# Fitting an antibody to a charged surface of a PadR-family protein

How does an antibody grip a surface where acids, bases and aromatic rings lie side by side? This site on the target, a transcription regulator PadR N-terminal domain-containing protein, mixes all three across helices, strands and loops. A binder has to cover the nonpolar patches while giving partners to any polar groups it shields from water.

Target sequence: MEDKLLRKLFLGFIQIHILHHAKEHPIFGAWMLEELREHGYTISPGTLYPILHSMENDGLLNKEDRNVAGKIRKYYTATEKGQDVLVEARKKAYELFKEIKD

Starting antibody Fv: VH: EVQLVQSGAEVKKPGESLKISCKGSGYNFTMYFIGWVRQMPGKGLEWMGYIFPNSGKTRYSEKFKVQVTISADKSISTAYLQWSSLKASDTAMYYCARAWFVSYLNLVFDVWGQGTLVTVSS VL: DIVMTQTPLSLSVTPGQPASISCRSSQSLENSNGDIFLHWYLQKPGQSPQLLIYEASNRDSGVPDRFSGSGSGTDFTLKISRVEAEDVGVYYCMQTRQFPLTFGQGTKVEIK

Predicted structure:
């Protein structure tokens, strides 16, 4: 059962996951849904896709449309700004983990 | 017109170094992988490894991992395959190819360079 | 490593007749979502490989509809409904399910 605080935190963690994978290679919506599922997150397309659009609008992701089997698919990669944000996010996550570990 | 143009044929001696190039044009070079494929004379295709030029992240087939270095310079849309010390057994055709995820973790190599023939003989 | 086995290794075809190439993998090339990690390439004489079919059955842009792919699990087939002179070359299947990425041995198609 998901608490409201945990949901807000997990949405934040998901954005860090997005930056990490988009730095390592191109991603797309369905790709990211599957990757998050493998990490134990459950998130709908209706939640994830607006996050991807917002991150592109904020200059954290580049986007390219590609026709795949007759459908338009949006591919994303991390910008330099996005990679800089990832570095800071990783630093803060490490500091937090060190502080709260058992 | 998406193209990958490779550097010209090379004739080398055992022990020499070599760096061959693969220049992409007509697309956003940083949105795609570049893979390298070897074809020995009269033989089939062997995947050597790939690079994602945006981050420089590489993956190698274990067979080639200590024998070659894959790199890229995204500022000039170019990927490289490099040997520090060639052997006669490195004589082959080398292709670069652009790749992308067609589905989750599923790579497809859709555009190929013309190939670079490397001949290593004494 | 996933081993890819093609049969036959060589095929001589009368123009206008069908051809069929089999590709078998040592492990399943499907994931739990039904994605298929099997692709077909053609290398014409003196040329680079070119993509024909991705995910077992999807033709790449510009590939004639006489080419079709099918199969699942470990068994895949490429069919050419009516072979033309321009179809001569070596056909490779390739798996992208796990590293290292591996090709079949190739099937050489010639005109009789």
């Amino acid at each position: 059962m998901e608490d409201k605080l945990l949901r807000k935190l997990f949405l934040g963690f998901i954005q860090i996951h997005i930056l990490h994978h988009a730095k390592e290679h191109p991603i797309f919506g369905a790709w990211m849904l599957e990757e998050l599922r493998e990490h134990g997150y459950t998130i709908s397309p209706g939640t994830l896709y607006p996050i991807l659009h917002s991150m592109e609008n904020d200059g954290l992701l580049n986007k390219e449309d590609r026709n795949v089997a007759g459908k338009i698919r949006k591919y994303y990669t991390a910008t330099e700004k996005g990679q800089d944000v990832l570095v800071e996010a990783r630093k803060k996550a490490y500091e937090l983990f060190k502080e709260i570990k058992d | 017109e998406v193209q990958l143009v490779q550097s010209g044929a090379e004739v080398k001696k055992p022990g020499e170094s070599l760096k061959i190039s693969c220049k992409g044009s007509g697309y956003n070079f940083t949105m795609y992988f570049i893979g390298w494929v070897r074809q020995m004379p009269g033989k089939g295709l062997e995947w050597m490894g790939y690079i994602f030029p945006n981050s420089g992240k590489t993956r190698y087939s274990e067979k080639f991992k200590v024998q070659v270095t894959i790199s890229a310079d995204k500022s000039i849309s170019t990927a490289y395959l490099q040997w520090s010390s060639l052997k006669a057994s490195d004589t082959a055709m080398y292709y670069c190819a652009r790749a992308w995820f067609v589905s989750y973790l599923n790579l497809v190599f859709d555009v190929w360079g013309q190939g670079t023939l490397v001949t290593v003989s004494s | 490593d996933i081993v890819m086995t093609q049969t036959p290794l060589s095929l001589s075809v009368t123009p206008g007749q069908p051809a069929s190439i089999s590709c078998r993998s040592s492990q399943s090339l499907e994931n739990s979502n039904g994605d298929i990690f099997l692709h077909w390439y053609l290398q014409k004489p003196g040329q680079s490989p070119q993509l024909l079919i991705y995910e077992a059955s999807n033709r790449d842009s510009g590939v004639p509809d006489r080419f079709s792919g099918s199969g699942s699990g470990t068994d895949f087939t490429l069919k050419i409904s009516r072979v033309e002179a321009e179809d001569v070359g070596v056909y490779y299947c390739m798996q992208t399910r796990q590293f290292p990425l591996t090709f079949g041995q190739g099937t050489k198609v010639e005109i009789k």

All structures and outcomes here are computed rather than measured. Numbering is sequential along each chain, not by an antibody scheme. Each round makes swaps in the current lead, the best design so far.

## Round 1: heavy-chain M31F and Y104K

What happens when CDR-H1 gains a ring and CDR-H3 trades one for lysine?

Prediction: The pair is predicted to stabilize the complex, giving a new lead. Heavy-chain F31 keeps methionine's contacts with target E64 and Y75 to T77, and also reaches N62 and K63. Heavy-chain K104 still lies against target W31, but replaces tyrosine's hydrogen bond to E35 with salt bridges to E34, E35 and E38. Either swap could account for the gain.

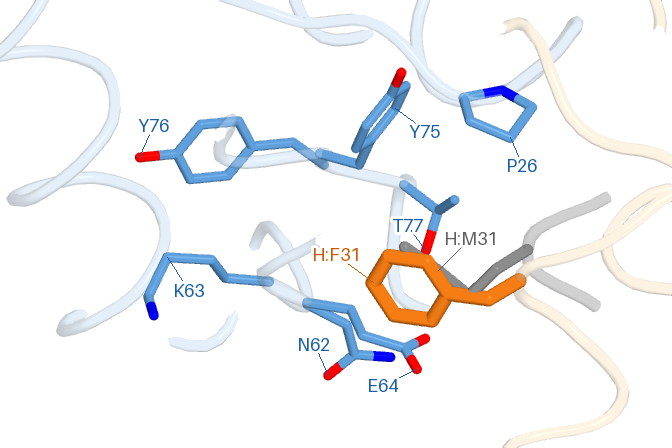
Heavy-chain M31F, with the old side chain gray, the new one orange, and target residues including N62, E64 and Y75 blue. Only one of the repeated predictions is pictured each time, with dashes for its possible hydrogen bonds; a bond that most other predictions lack is treated as absent in the text.

## Round 2: heavy-chain F31Y, K57Y, W100E and K104H

How does the lead respond to an added hydroxyl, an added acid and two fewer lysines?

Prediction: Predicted binding is greatly reduced, and the lead stands. No reliable pose emerges, so new contacts cannot explain why. The swaps remove lysines that paired with target E24, E34, E35 and E38, and a tryptophan that covered target R66, V68 and Y75.

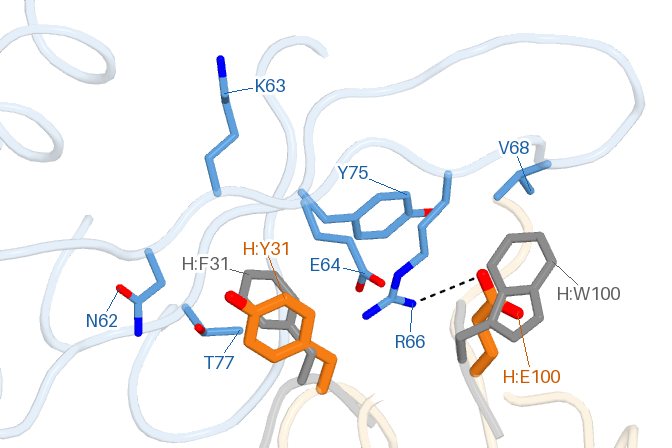
Heavy-chain F31Y and W100E with target E64, R66, V68 and Y75.

## Round 3: heavy-chain F101I and L105G

What comes of shrinking two nonpolar side chains in CDR-H3?

Prediction: This design is expected to be a stronger binder and becomes the current lead. Heavy-chain I101 keeps the packing against target H25 and P26 and the backbone hydrogen bond to Y75, but leaves W31. Heavy-chain G105 also gives up most of leucine's contact with that tryptophan, and heavy-chain K104 loses its salt bridge to target E34. These losses do not explain the gain, though glycine may let the loop settle more easily.

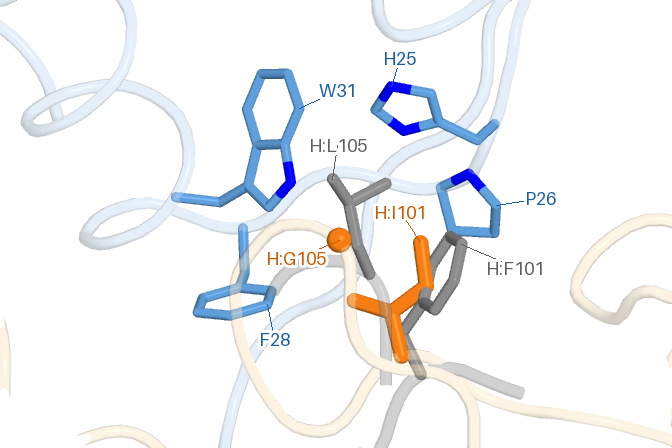
Heavy-chain F101I and L105G with target H25, P26, F28 and W31.

## Round 4: heavy-chain N28T and W100F

Do a threonine in CDR-H1 and a smaller ring in CDR-H3 make a difference?

Prediction: Predicted binding is essentially unchanged, so neither swap is adopted here. Heavy-chain T28 hydrogen-bonds to target E64, which asparagine only grazed. Heavy-chain F100 covers target R66 and V68 as tryptophan did, suggesting that a single ring can serve.

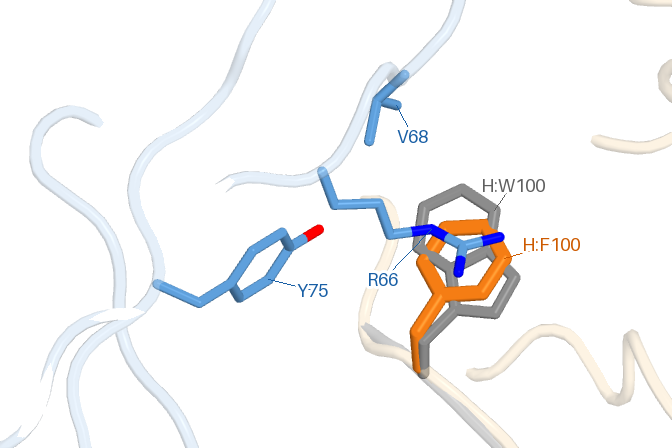
Heavy-chain W100F with target R66, V68 and Y75.

## Round 5: heavy-chain F31L and K104L

What if leucine takes both positions, in CDR-H1 and CDR-H3?

Prediction: The swaps are predicted to destabilize the complex and are dropped. Heavy-chain L31 retains only target E64 and T77 from phenylalanine's broad footprint. Heavy-chain L104 still meets target W31 but cannot form lysine's salt bridges. Heavy-chain I101 also comes away from target H25 and P26.

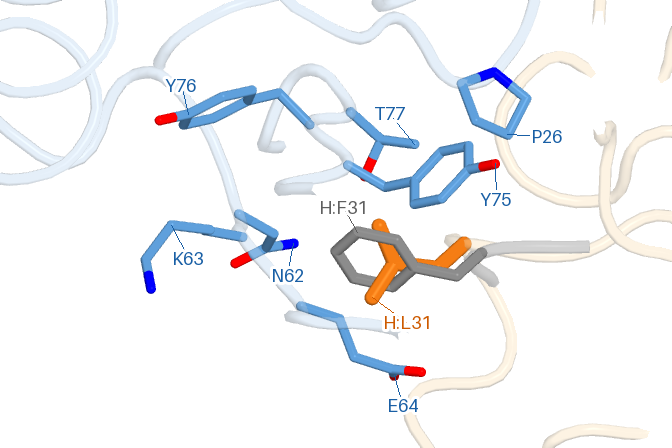
Heavy-chain F31L with target N62 to E64 and Y75 to T77.

## Round 6: heavy-chain F31M and K104D

How do methionine and a reversed charge fare at the same positions?

Prediction: Predicted binding stays about level, and the lead is retained. Heavy-chain M31 here spans the same strand residues as phenylalanine. Heavy-chain D104 loses the salt bridges but packs against target W31 and hydrogen-bonds to it. A positive charge therefore seems dispensable in this setting, despite the nearby glutamates.

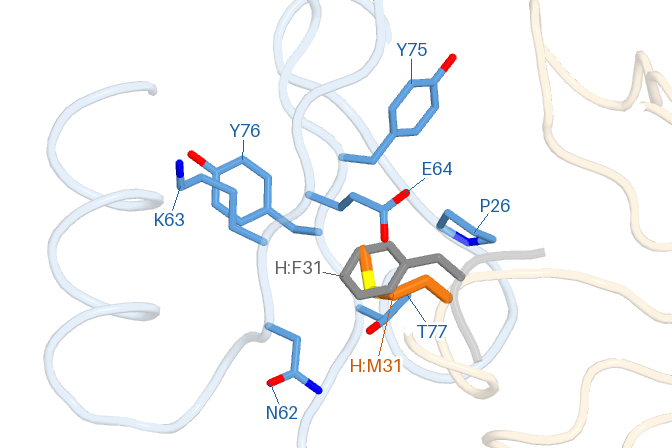
Heavy-chain F31M with target N62 to E64 and Y75 to T77.

## Round 7: heavy-chain N28T, S55T and V102A, light-chain N33K

What do small changes in each heavy-chain CDR do alongside a lysine in CDR-L1?

Prediction: Predicted binding is improved, and all four swaps carry forward. Light-chain K33 turns a hydrogen bond with target E34 into a salt bridge, and heavy-chain T28 again bonds to target E64. Heavy-chain T55 preserves the hydrogen bond to the backbone of target K23, while the backbones of heavy-chain A102 and now I101 bond to target R73. The new charge pair is a plausible contributor, but no swap is isolated.

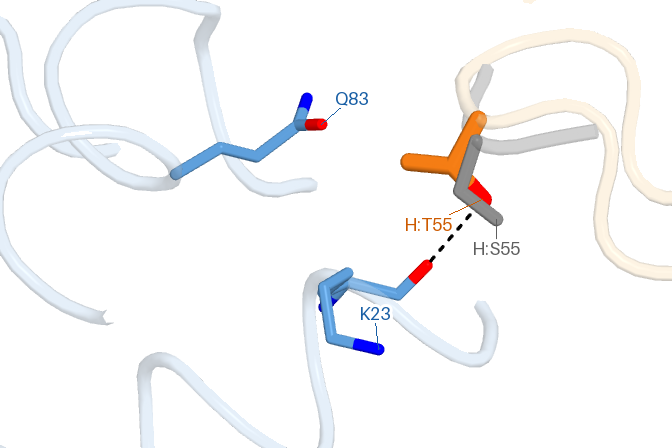
Heavy-chain S55T with target K23 and Q83.

## Round 8: heavy-chain F31Q, light-chain K33Y

What follows from an amide in CDR-H1 and a phenol in CDR-L1?

Prediction: A much weaker binder is expected, so the lead stays. Heavy-chain Q31 hydrogen-bonds to target T77 but lets go of N62, K63, Y75 and Y76. Light-chain Y33 touches target E34 without pairing with its charge. The new hydrogen bond apparently cannot repay these losses.

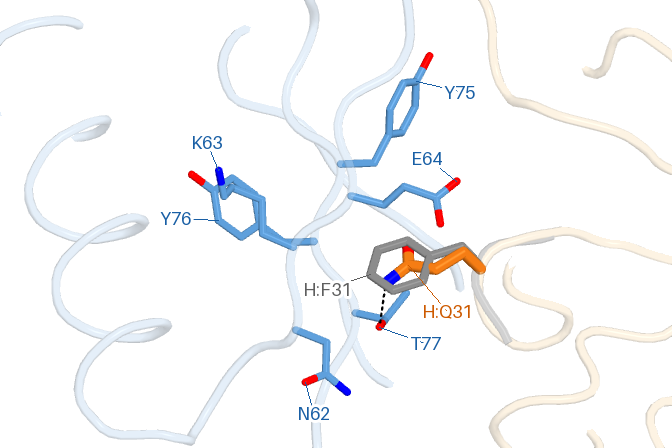
Heavy-chain F31Q with target N62 to E64 and Y75 to T77.

## Round 9: heavy-chain K57V and I101F, light-chain N31V and Y54A

What if CDR-H3 regains phenylalanine while three polar side chains elsewhere turn nonpolar?

Prediction: Little change in binding is predicted, and the swaps are set aside. Heavy-chain V57 touches target E24 without lysine's salt bridge. Heavy-chain F101 trades target P26 for W31 and loses its backbone bond to R73. Neither light-chain position had much contact to lose, which may be why those swaps are tolerated.

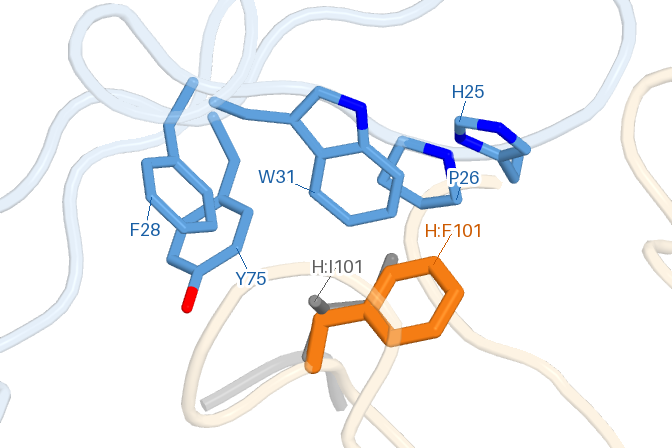
Heavy-chain I101F with target H25, P26, W31 and Y75.

## Round 10: heavy-chain A102W and S103Q

How does extra bulk in the middle of CDR-H3 affect the fit?

Prediction: It is predicted to destabilize the complex severely and is not kept. Heavy-chain W102 rests on target V68 and R73, but the backbone hydrogen bonds from this loop to target R73 and Y75 vanish. Heavy-chain Q103, like serine, makes only glancing contact. The larger residues probably displace the loop from the target strand.

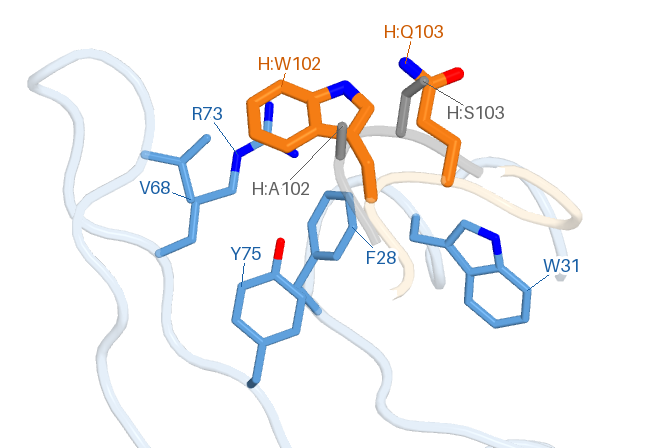
Heavy-chain A102W and S103Q with target W31, V68, R73 and Y75.

## Round 11: heavy-chain F31I and F52W

What do a branched side chain in CDR-H1 and a larger ring in CDR-H2 bring?

Prediction: Predicted binding is reduced, leaving the lead in place. Heavy-chain W52 covers the same target residues as phenylalanine, K23 to P26 and T77. Heavy-chain I31 picks up target P26 but loses N62, K63, Y76 and T77, while heavy-chain T28 and Y32 stop hydrogen-bonding to target E64. That points tentatively to a disturbed CDR-H1.

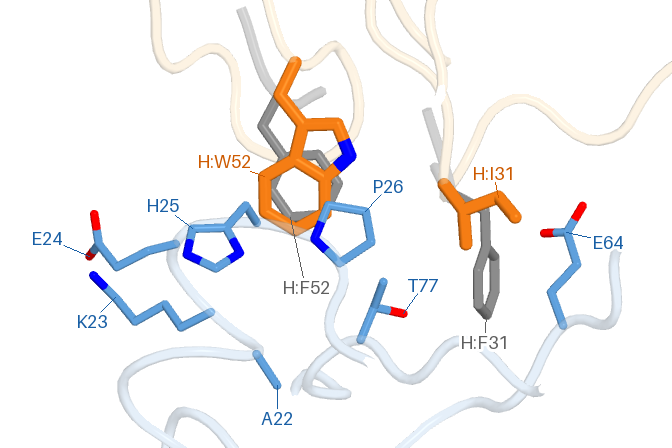
Heavy-chain F52W and F31I with target K23 to P26, E64 and T77.

## Round 12: heavy-chain T28S, F31M, I101H and K104D

What happens when serine and histidine join the swaps from round 6?

Prediction: This variant is expected to be a weaker binder and is discarded. Heavy-chain M31 keeps its footprint, and heavy-chain H101 gains a hydrogen bond to the backbone of target P26 while losing its bond to R73. Heavy-chain S28 loses the bond to target E64, and heavy-chain D104 gives up the salt bridges to target E35 and E38. The cost cannot be assigned to one swap.

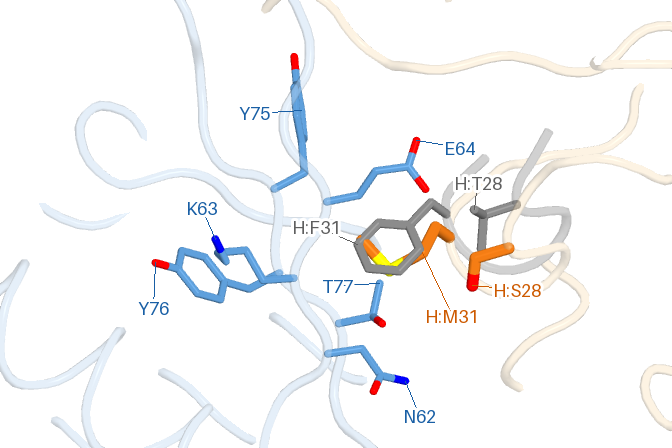
Heavy-chain F31M and T28S with target N62 to E64 and Y75 to T77.

## Round 13: heavy-chain T28K, F33H, I101F and A102D

How do new charges and different rings sit in CDR-H1 and CDR-H3?

Prediction: Predicted binding falls sharply, and the lead holds. Heavy-chain D102 and F101 lack the lead's backbone bonds to target R73, and heavy-chain K28 touches target E64 without threonine's hydrogen bond. Heavy-chain H33 bonds to the backbone of target E24 but leaves P26. As in round 10, a loosened hold on the strand may contribute.

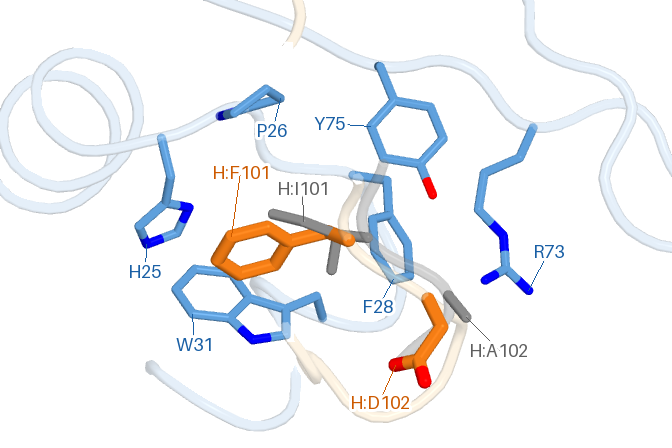
Heavy-chain I101F and A102D with target H25, F28, W31, R73 and Y75.

## Round 14: heavy-chain A102G, light-chain N31K

Does it matter if CDR-H3 loses a methyl group and CDR-L1 gains another lysine?

Prediction: The pair is predicted to destabilize the complex and is left behind. Heavy-chain G102 loses the backbone bond to target R73, and heavy-chain K104 no longer packs against target W31 and E35. Light-chain position 31 has no lasting contact before or after, so glycine's flexibility is the likelier cause.

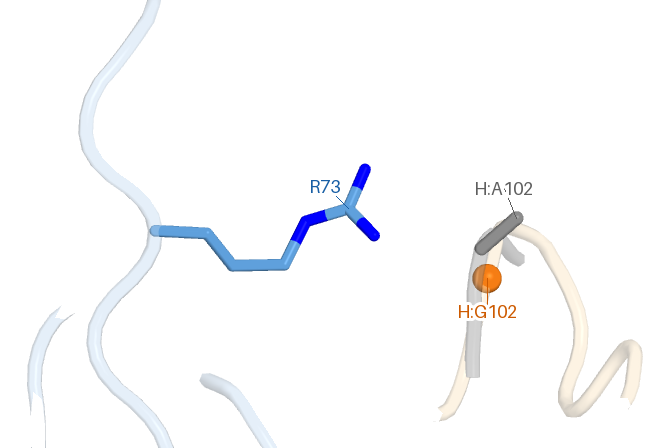
Heavy-chain A102G with target R73.

## Round 15: heavy-chain Y32F, F52Y, T55R and I101T

What results from redistributing hydroxyls across the heavy-chain CDRs and adding an arginine?

Prediction: A weaker binder is expected, and the lead is unchanged. Lacking a hydroxyl, heavy-chain F32 loses the hydrogen bonds to target E64 and R66. Heavy-chain Y52 slips off target K23 and T77, and heavy-chain T101 off target H25 and P26. Heavy-chain R55 pairs with target E24 but also brings positive charge close to target K23.

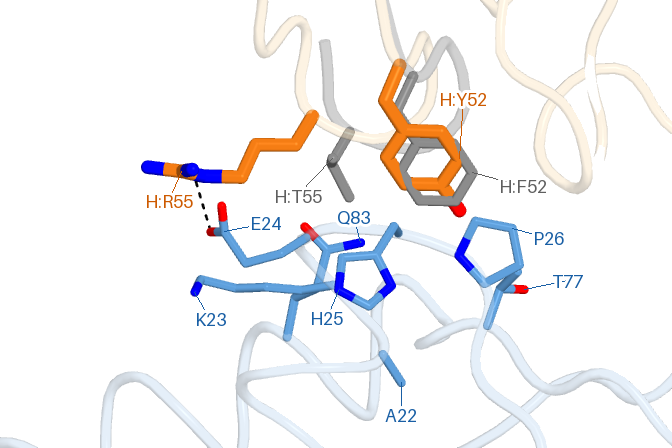
Heavy-chain F52Y and T55R with target K23 to P26, T77 and Q83.

## Round 16: heavy-chain Y32H and K104N

How do shorter polar side chains fare in CDR-H1 and CDR-H3?

Prediction: Predicted binding is reduced, so neither is kept. Heavy-chain H32 still bonds to target R66 but no longer to E64, perhaps for lack of reach. Heavy-chain N104 exchanges the salt bridges for a hydrogen bond to target W31. A similar exchange is tolerated in round 6, which casts some suspicion on histidine.

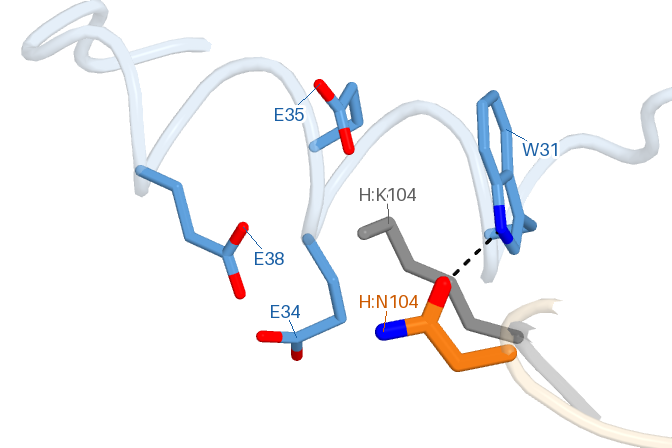
Heavy-chain K104N with target W31, E34, E35 and E38.

## Round 17: heavy-chain R98V, light-chain K33S

What if CDR-H3 and CDR-L1 each shed a positive charge?

Prediction: The modelled complex is destabilized, and the lead remains. Heavy-chain V98 removes a like charge near target R66, but heavy-chain Y32 loses its hydrogen bond to that arginine. Light-chain S33 only brushes target E34, where lysine made a salt bridge. Any relief from repulsion seems outweighed.

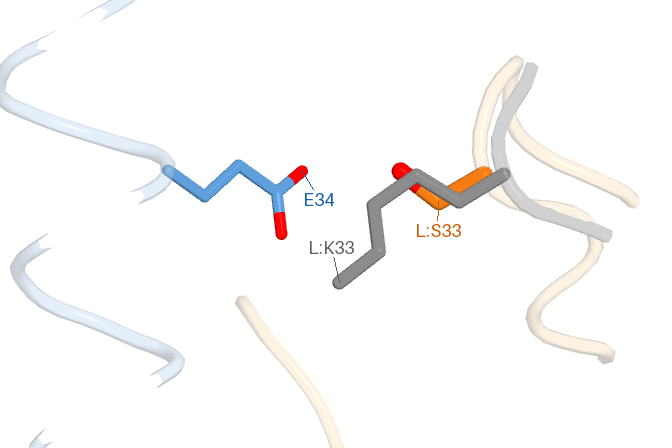
Light-chain K33S with target E34.

## Round 18: heavy-chain R98L and W100R

What is the effect of moving arginine two places along CDR-H3?

Prediction: The design is expected to be a far weaker binder and is not adopted. Its pose is too uncertain to read contacts from. Heavy-chain W100 lay against target R66 and V68, so arginine there could both sacrifice packing and repel R66.

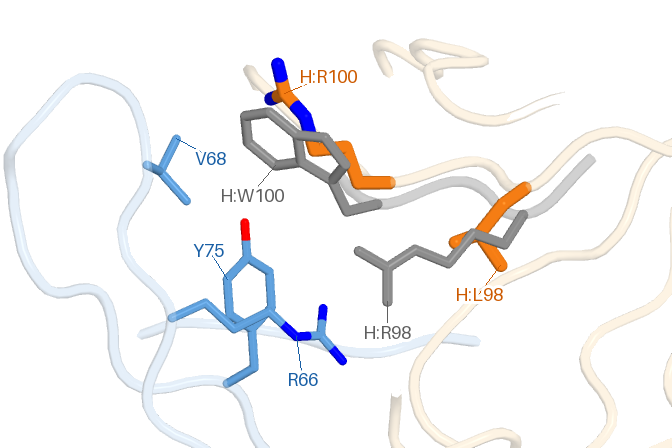
Heavy-chain W100R and R98L with target R66, V68 and Y75.

## The resulting design

The best design overall comes from round 7, and its predicted binding is greatly improved over the start, with a confidently modelled interface. It carries heavy-chain N28T, M31F, S55T, F101I, V102A, Y104K and L105G, plus light-chain N33K.

Final sequence: VH: EVQLVQSGAEVKKPGESLKISCKGSGYTFTFYFIGWVRQMPGKGLEWMGYIFPNTGKTRYSEKFKVQVTISADKSISTAYLQWSSLKASDTAMYYCARAWIASKGNLVFDVWGQGTLVTVSS VL: DIVMTQTPLSLSVTPGQPASISCRSSQSLENSKGDIFLHWYLQKPGQSPQLLIYEASNRDSGVPDRFSGSGSGTDFTLKISRVEAEDVGVYYCMQTRQFPLTFGQGTKVEIK

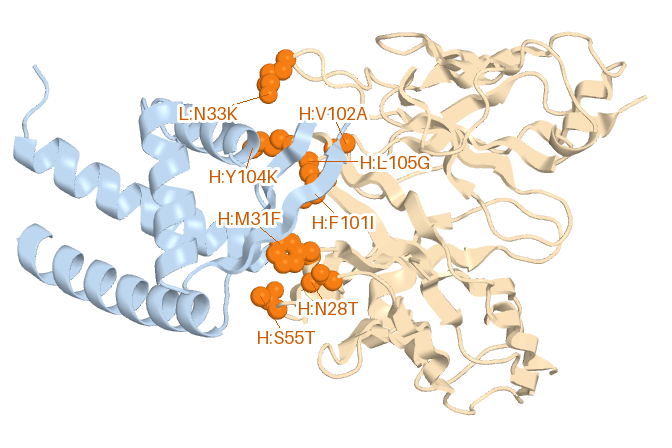
The whole final complex, with the target pale blue, the binder pale orange, and side chains that differ from the start as orange spheres.

## What does this target want from a binder?

Because swaps always come in groups, preferences at single positions are inferences. On the target strands, the predictions favor broad nonpolar cover from heavy-chain F31, with methionine a possible substitute. They also favor hydroxyls on heavy-chain T28 and Y32 for target E64, the tyrosine reaching target R66 as well. Heavy-chain F33, F52 and I101 give nonpolar cover to target H25 and P26, and an aromatic ring at heavy-chain 100 suits target R66 and V68.

CDR-H3 holds target R73 and Y75 through its backbone, and alanine or valine at heavy-chain 102 keeps it attached. Along the acidic helix, the best design pairs light-chain K33 with target E34 and heavy-chain K104 with target E35 and E38, although the latter lysine appears replaceable in one setting.

The predictions disfavor designs with leucine, isoleucine or glutamine at heavy-chain 31, a replacement for heavy-chain Y32, a charge at heavy-chain 100, or glycine, aspartate or tryptophan at heavy-chain 102. Above all, they favor keeping broad packing and backbone hydrogen bonds along the target's strands.